Nanobody variants against a bacterial DUF4442 domain-containing protein

Target, DUF4442 domain-containing protein: MNKTQWGTTLKLWAFAWWKIPLIAWVSPKLLFLDNQRAVIKIALPRRTKNHLHSMYFGALCVGADITGGIHMMHFLSAQLGKVSFAFKDFSAEFIRRPEADVYFTCEDGPLIEATLKNAALSKERENVLVNIIATTPSLSALDPVARFTLTLSVKYK

Starting nanobody, numbered sequentially rather than by an antibody scheme: QVQLVESGGGVVQPGRSLRLSCAASGFTFSTNMMGWYRQAPGKQRELVASIFILVDIINYADSVKGRFTISRDNSKNTMYLQMNSLKPEDTAVYYCAKLSITRGGLVKYWGQGTQVTVSS

Predicted complex (target, then binder):
């Protein structure tokens, strides 16, 4: 049932906000989440800025981490306690100064879902590489400010 | 399957207006990034206007800024381009597109487009 998945996801987010002060400080907002796509916004107030009035690269990394993580959790939902999951690696390319609110997009939901199905059947550790693109659409429609690749690793217990 | 159908093109005199429509289906319209491209004879297609519908953020090419207005109606899954003060250099085939943010604005599907001709 979709309600149980959302309830578990919201509880984990509330716990993360309370227990992980860096995430609370960055204040990411979930704008959209479905089986295809996840979209997270991080605003550019003073607390996320660097000395050049752009978003600090650490805040960008938090945005990418959360976007990939929430998309994975979307499919896990009530099964979260039944699954070991971690990021195996994390790669970032910083392309332009992020001088406005940053939007993080992951469109690899189908790939994540297939990987989880495979892991459930095989009982083996399965990896999926996902792409997260950070943009500043108020300044440029298409030009990314950063590009991330994350390897999400899962195994059913 | 993604389907995009452009309409509203025609032949008009300089200084006049046209409104293009793009009917969309096969994807969640209200949360995507959409755009209008144009291709003049002998030139590459260029992005004229875009809208990130999820957050209602709009961008225009410099050549059309102030003259063109992109809009949408989520209830009809339709995007519009209001083209005012048309110039002969706006003559092109106009295409609507769904832009992939994670693929640098890649467009996998092009429709037939709609011809806009601005001449006396």
């Amino acid at each position: 049932m979709n309600k149980t998945q959302w309830g578990t996801t919201l509880k984990l987010w509330a716990f993360a906000w309370w227990k992980i002060p860096l995430i609370a400080w960055v204040s990411p907002k979930l704008l959209f989440l479905d089986n295809q796509r996840a979209v997270i916004k991080i605003a550019l107030p003073r607390r996320t800025k660097n000395h050049l009035h752009s978003m600090y690269f650490g805040a960008l990394c938090v945005g990418a981490d959360i976007t990939g993580g929430i998309h994975m959790m979307h499919f896990l939902s009530a099964q979260l306690g039944k699954v070991s999951f971690a990021f195996k690696d994390f790669s970032a390319e910083f392309i332009r100064r992020p001088e406005a609110d940053v939007y993080f997009t992951c469109e690899d939901g189908p790939l994540i879902e297939a990987t989880l199905k495979n892991a459930a059947l095989s009982k083996e550790r399965e990896n999926v590489l996902v792409n997260i693109i950070a943009t500043t659409p108020s300044l440029s429609a298409l030009d990314p400010v950063a590009r991330f690749t994350l390897t999400l690793s899962v195994k059913y217990k | 399957q993604v389907q995009l159908v452009e309409s509203g093109g025609g032949v008009v005199q300089p200084g006049r207006s046209l409104r293009l429509s793009c009917a969309a289906s096969g994807f969640t319209f209200s949360t995507n990034m959409m755009g209008w491209y144009r291709q003049a004879p002998g030139k590459q297609r260029e992005l004229v206007a875009s809208i990130f519908i999820l957050v209602d953020i709009i961008n225009y090419a410099d050549s059309v800024k102030g003259r063109f207005t992109i809009s949408r109606d989520n209830s009809k899954n339709t995007m519009y381009l209001q083209m005012n003060s048309l110039k002969p250099e706006d003559t092109a085939v106009y295409y609507c597109a769904k832009l992939s943010i994670t693929r640098g604005g890649l467009v996998k599907y092009w429709g037939q487009g709609t011809q806009v001709t601005v001449s006396s």

Every structure and binding outcome here is a computational prediction, not a measurement.

1. This step examines isoleucine 57 to valine, in CDR2. Predicted binding is greatly diminished. Ile57 rests against the target's Tyr103 and Pro137, whereas the valine variant cannot be placed reliably on the target. The missing methyl group may matter to the fit of this parent sequence, which is retained.

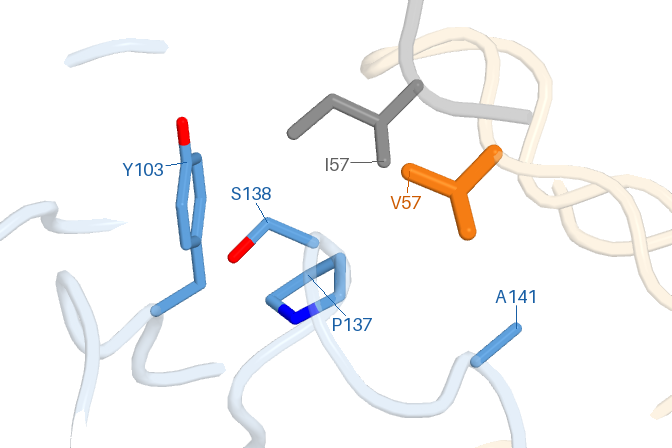
Isoleucine 57 to valine, with the old side chain in gray, the new one in orange, and target residues including Tyr103 and Pro137 in blue. These views use one predicted model apiece and draw its polar contacts as dashes; the discussion ignores those that don't recur across predictions.

2. As a result of mutating threonine 31 to arginine in CDR1, predicted affinity decreases. Thr31 touches the target's Phe32 and hydrogen-bonds to its Arg37 through both side chain and backbone. The variant has no dependable binding geometry, possibly because it brings a long, positive side chain close to another arginine. Thr31 stays.

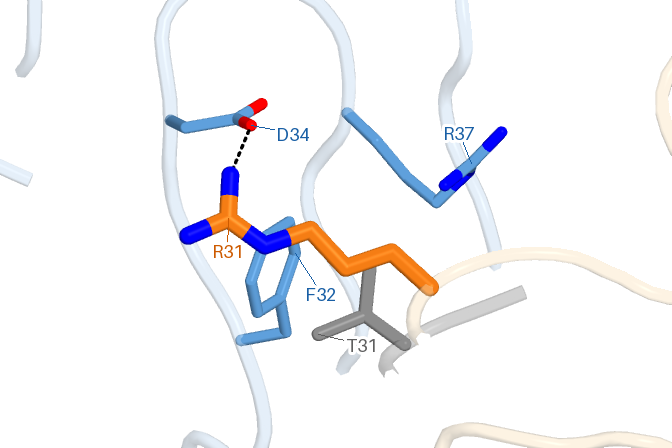
Threonine 31 to arginine, beside target Phe32, Asp34 and Arg37.

3. The variant with glycine 104 to methionine, in CDR3, has lower predicted affinity. Gly104 only grazes target Leu142, and with methionine the complex becomes uncertain. The loop may need glycine's flexibility or small size, though the contacts do not settle this. The mutation is dropped.

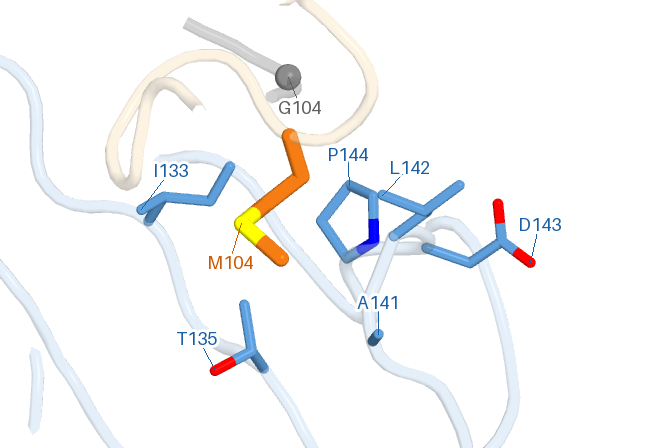
Glycine 104 to methionine, with target Ile133, Leu142 and Pro144.

4. Mutate leucine 54 to tryptophan in CDR2 and the nanobody ends up a weaker predicted binder. Leu54 lies against Phe32 and Val39 on the target's strands, while the variant finds no convincing placement. An indole ring may be too bulky for this hydrophobic patch, and Leu54 stays.

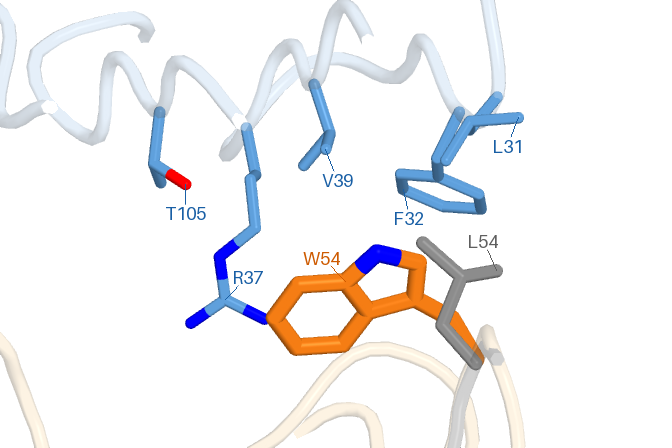
Leucine 54 to tryptophan, near target Phe32, Arg37 and Val39.

5. Here phenylalanine 52 to tryptophan, in CDR2, is examined. Modelled binding is greatly enhanced. Phe52 contacts target Pro137; Trp52 keeps that contact and also reaches target Val39 and Tyr103. The larger ring probably buries more nonpolar surface by spanning the strands and the neighboring loop. Elsewhere, binder Asn32 gains a hydrogen bond to target Arg37, while Thr31 loses its backbone bond to that residue and binder Ser100 loses its bond to target Glu107. This variant becomes the parent sequence.

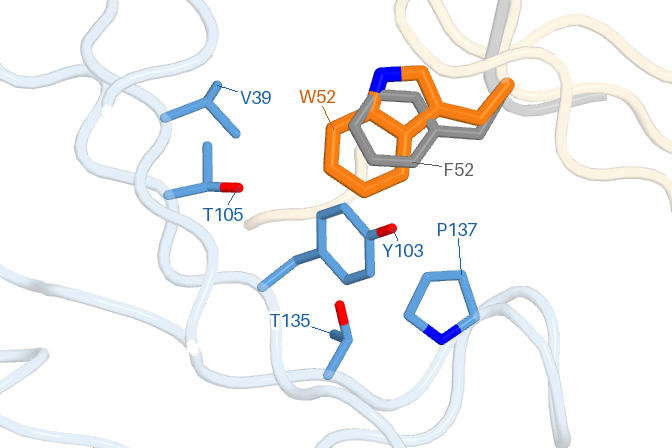
Phenylalanine 52 to tryptophan, with target Val39, Tyr103 and Pro137.

6. As a result of two CDR3 mutations, leucine 99 to alanine and serine 100 to glutamine, predicted affinity increases. Ala99 still contacts target Leu142, and Gln100, like the serine, only brushes target Glu107. The nanobody shifts, bringing its Thr31, Tyr37 and Leu47 against target Arg37, Leu142 and Ser140, respectively. It gives up the contacts of Thr31 with target Phe32 and Leu54 with target Val39, along with the Asn32 hydrogen bond. The gain may come from this new seating, which draws in the framework, but neither mutation can be credited alone. Both are carried forward.

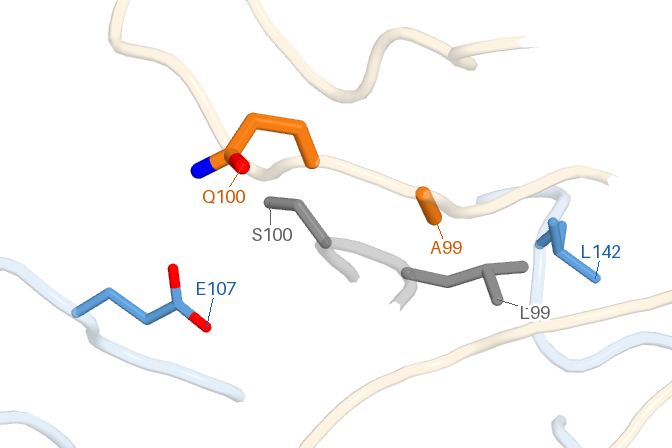
Leucine 99 to alanine and serine 100 to glutamine, with target Glu107 and Leu142.

7. The variant combining threonine 31 to asparagine in CDR1 with isoleucine 58 to threonine in CDR2 roughly maintains predicted affinity. Asn31 leans on target Arg37 as Thr31 does, and neither residue at binder position 58 touches the target consistently. The similar contacts fit the neutral result, and the parent sequence is unchanged.

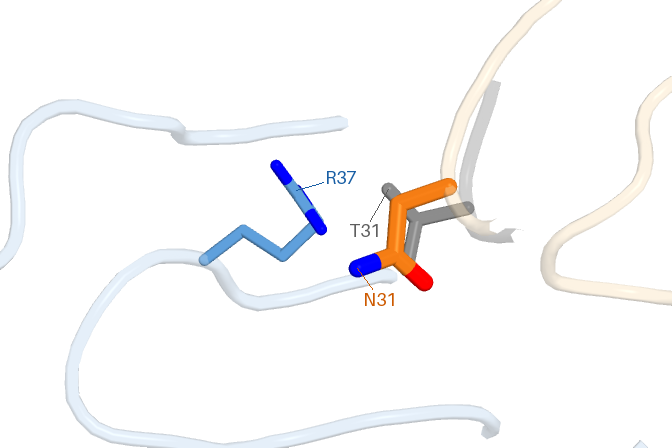
Threonine 31 to asparagine, beside target Arg37.

8. Mutate methionine 33 to isoleucine in CDR1 and the nanobody is predicted to bind far more weakly. Met33 touches target Ala141, and Ile33 adds target Leu142. However, binder Leu47 leaves target Ser140, and binder Ser50 loses its hydrogen bond to the Ala141 backbone. Binder Thr31 also trades packing on target Arg37 for a backbone hydrogen bond. A stiffer, beta-branched side chain may disturb the fit along this target loop. Met33 stays.

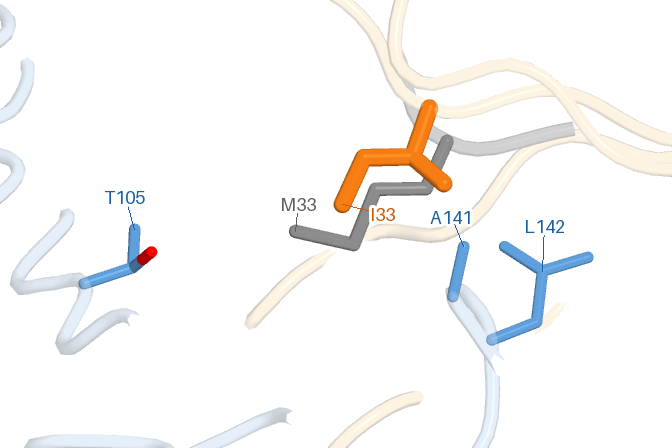
Methionine 33 to isoleucine, with target Thr105, Ala141 and Leu142.

9. This step examines isoleucine 101 to tyrosine, in CDR3. Computed binding is sharply diminished. Ile101 sits against target Thr105, Glu107 and Ile133, whereas Tyr101 meets Ile133 and Thr135. Binder Leu47, Ser50 and Asn59 also lose contacts with target Ser140, Ala141 and Ser138, respectively. The ring probably fits the isoleucine's site poorly and unsettles the wider interface. The mutation is dropped.

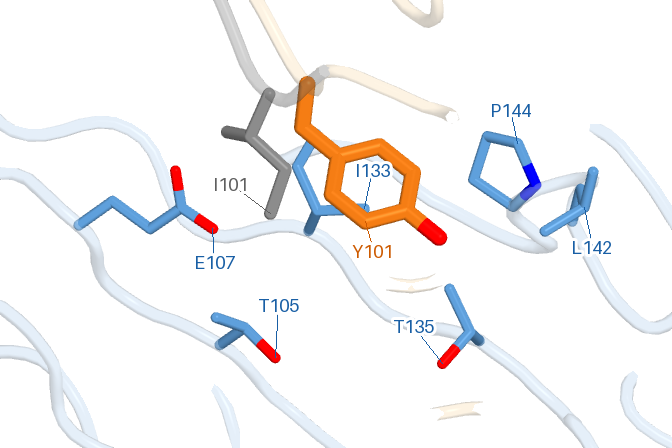
Isoleucine 101 to tyrosine, with target Thr105, Glu107, Ile133 and Thr135.

10. As a result of mutating asparagine 59 to serine in CDR2, predicted affinity increases. Both residues lie against target Ser138 and Leu139 and hydrogen-bond to the Leu139 backbone, so the contacts do not explain the gain. The shorter side chain may simply make the same bond with less strain. Ser59 joins the parent sequence.

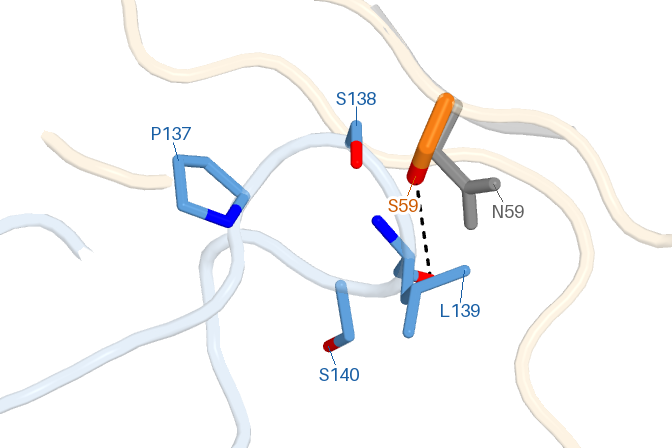
Asparagine 59 to serine, alongside target Pro137 through Ser140.

11. The isoleucine 57 to tryptophan variant has far lower predicted affinity. Ile57 still packs against target Tyr103 and Pro137 in the parent sequence, but no trustworthy complex emerges with tryptophan. This CDR2 site may lack room for so large a ring, and Ile57 stays.

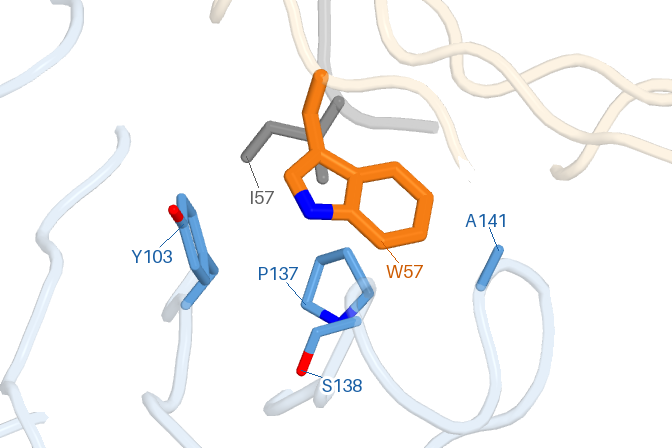
Isoleucine 57 to tryptophan, near target Tyr103, Pro137 and Ser138.

12. Mutate isoleucine 57 to valine in the current parent sequence and the nanobody is expected to bind about as well. Val57 keeps the contacts with target Tyr103 and Pro137 and adds Ser138, while binder Val55 also meets Tyr103. The contrast with step 1 suggests that the intervening mutations let the interface tolerate a smaller side chain. With no clear gain, Ile57 is retained.

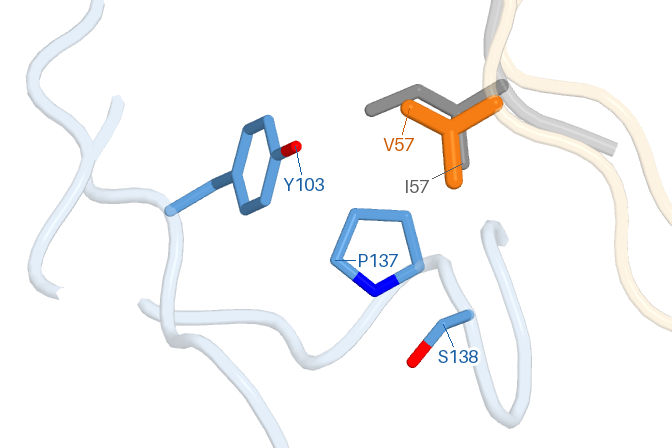
Isoleucine 57 to valine, with target Tyr103, Pro137 and Ser138.

13. Here arginine 103 to serine, in the binder's CDR3, is examined. Predicted binding is essentially unaffected. Serine gives up a salt bridge to target Asp108 and a hydrogen bond to the backbone of target Leu129, but its own backbone still bonds to target Arg147. The arginine's polar contacts may barely repay the cost of shedding water and ordering a long side chain. The parent sequence keeps Arg103.

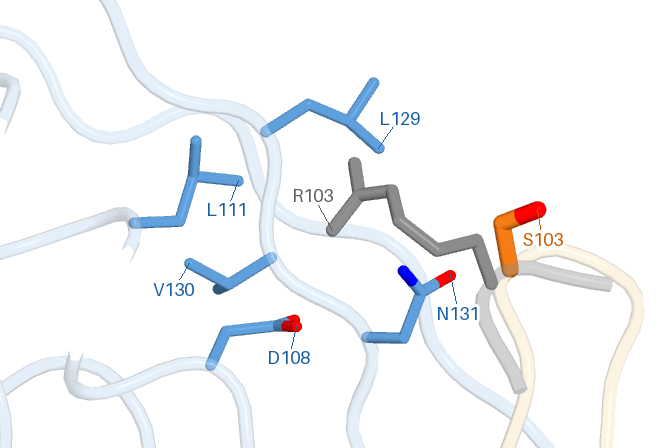
Arginine 103 to serine, with target Asp108, Leu111 and Leu129.

14. As a result of mutating isoleucine 57 to tyrosine, predicted affinity falls steeply. Tyr57 keeps the contacts with target Tyr103 and Pro137, and both touches target Ser138 and hydrogen-bonds to its backbone. However, binder Ser59 loses its packing and hydrogen bond with target Leu139, and binder Arg103 loses its bond to target Arg147. Accommodating the ring appears to cost more than the local contacts return. The mutation is dropped.

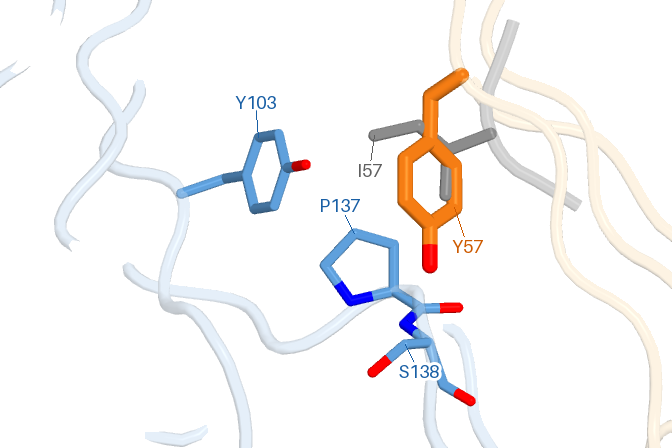
Isoleucine 57 to tyrosine, beside target Tyr103, Pro137 and Ser138.

15. The isoleucine 57 to phenylalanine variant has lower predicted affinity. Phe57 contacts target Ser138 as well as the isoleucine's partners, Tyr103 and Pro137, but binder Ser59 again parts from target Leu139. Since this happens without tyrosine's hydroxyl, ring bulk is the likely cause. The parent sequence stands.

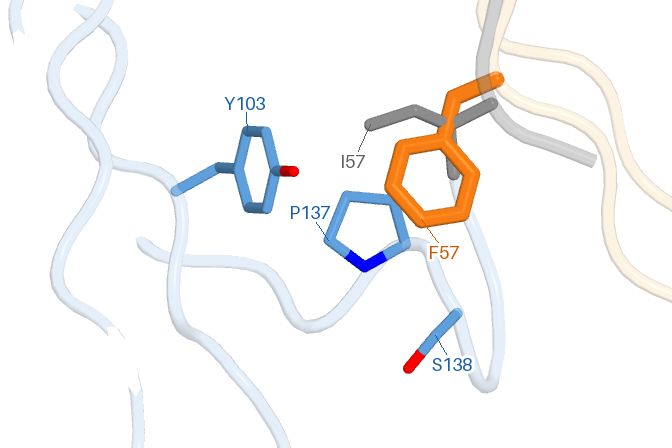
Isoleucine 57 to phenylalanine, with target Tyr103, Pro137 and Ser138.

The best design overall is the variant from step 10: QVQLVESGGGVVQPGRSLRLSCAASGFTFSTNMMGWYRQAPGKQRELVASIWILVDIISYADSVKGRFTISRDNSKNTMYLQMNSLKPEDTAVYYCAKAQITRGGLVKYWGQGTQVTVSS

It carries Trp52, Ala99, Gln100 and Ser59. Its interface is modelled with confidence, and its predicted binding is far better than that of the starting nanobody.

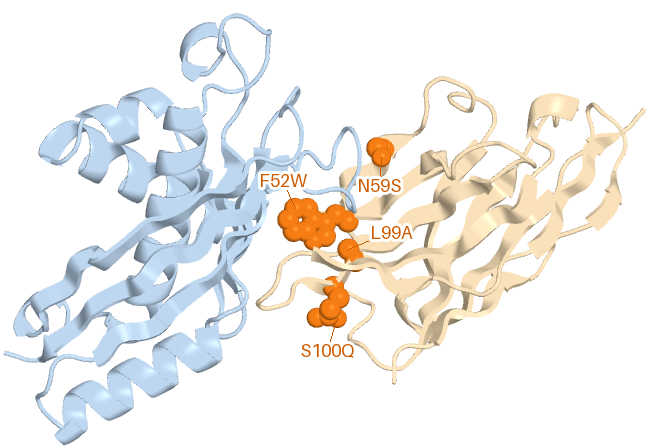
The whole final complex, with the target in pale blue, the binder in pale orange, and side chains that differ from the start as orange spheres.

For this target, the predictions favor hydrophobic side chains matched in size to each site. Around target Val39, Tyr103 and Pro137, they prefer tryptophan at binder position 52 and a compact aliphatic residue at 57, with isoleucine more dependable than valine. They also favor binder Leu54 against target Phe32, and binder Ile101 against target Thr105, Glu107 and Ile133.

Along the target loop from Ser138 to Asp143, the favored binder uses small polar residues, Ser50 and Ser59, to bond to the backbone, and flexible Met33 to cover target Ala141. The Ala99 and Gln100 pair accompanies a seating that engages framework Tyr37 and Leu47. Binder Leu106 against target Ile133 and Pro144, and binder Lys108 paired with target Asp143, extend the interface, though neither is varied here. The salt bridge from binder Arg103 appears dispensable.

The predictions disfavor aromatic rings at binder position 57, tryptophan at 54, tyrosine at 101, isoleucine at 33, arginine at 31 and methionine at 104. More generally, they favor preserving the hydrogen bonds to the target loop's backbone over adding a local contact at their expense.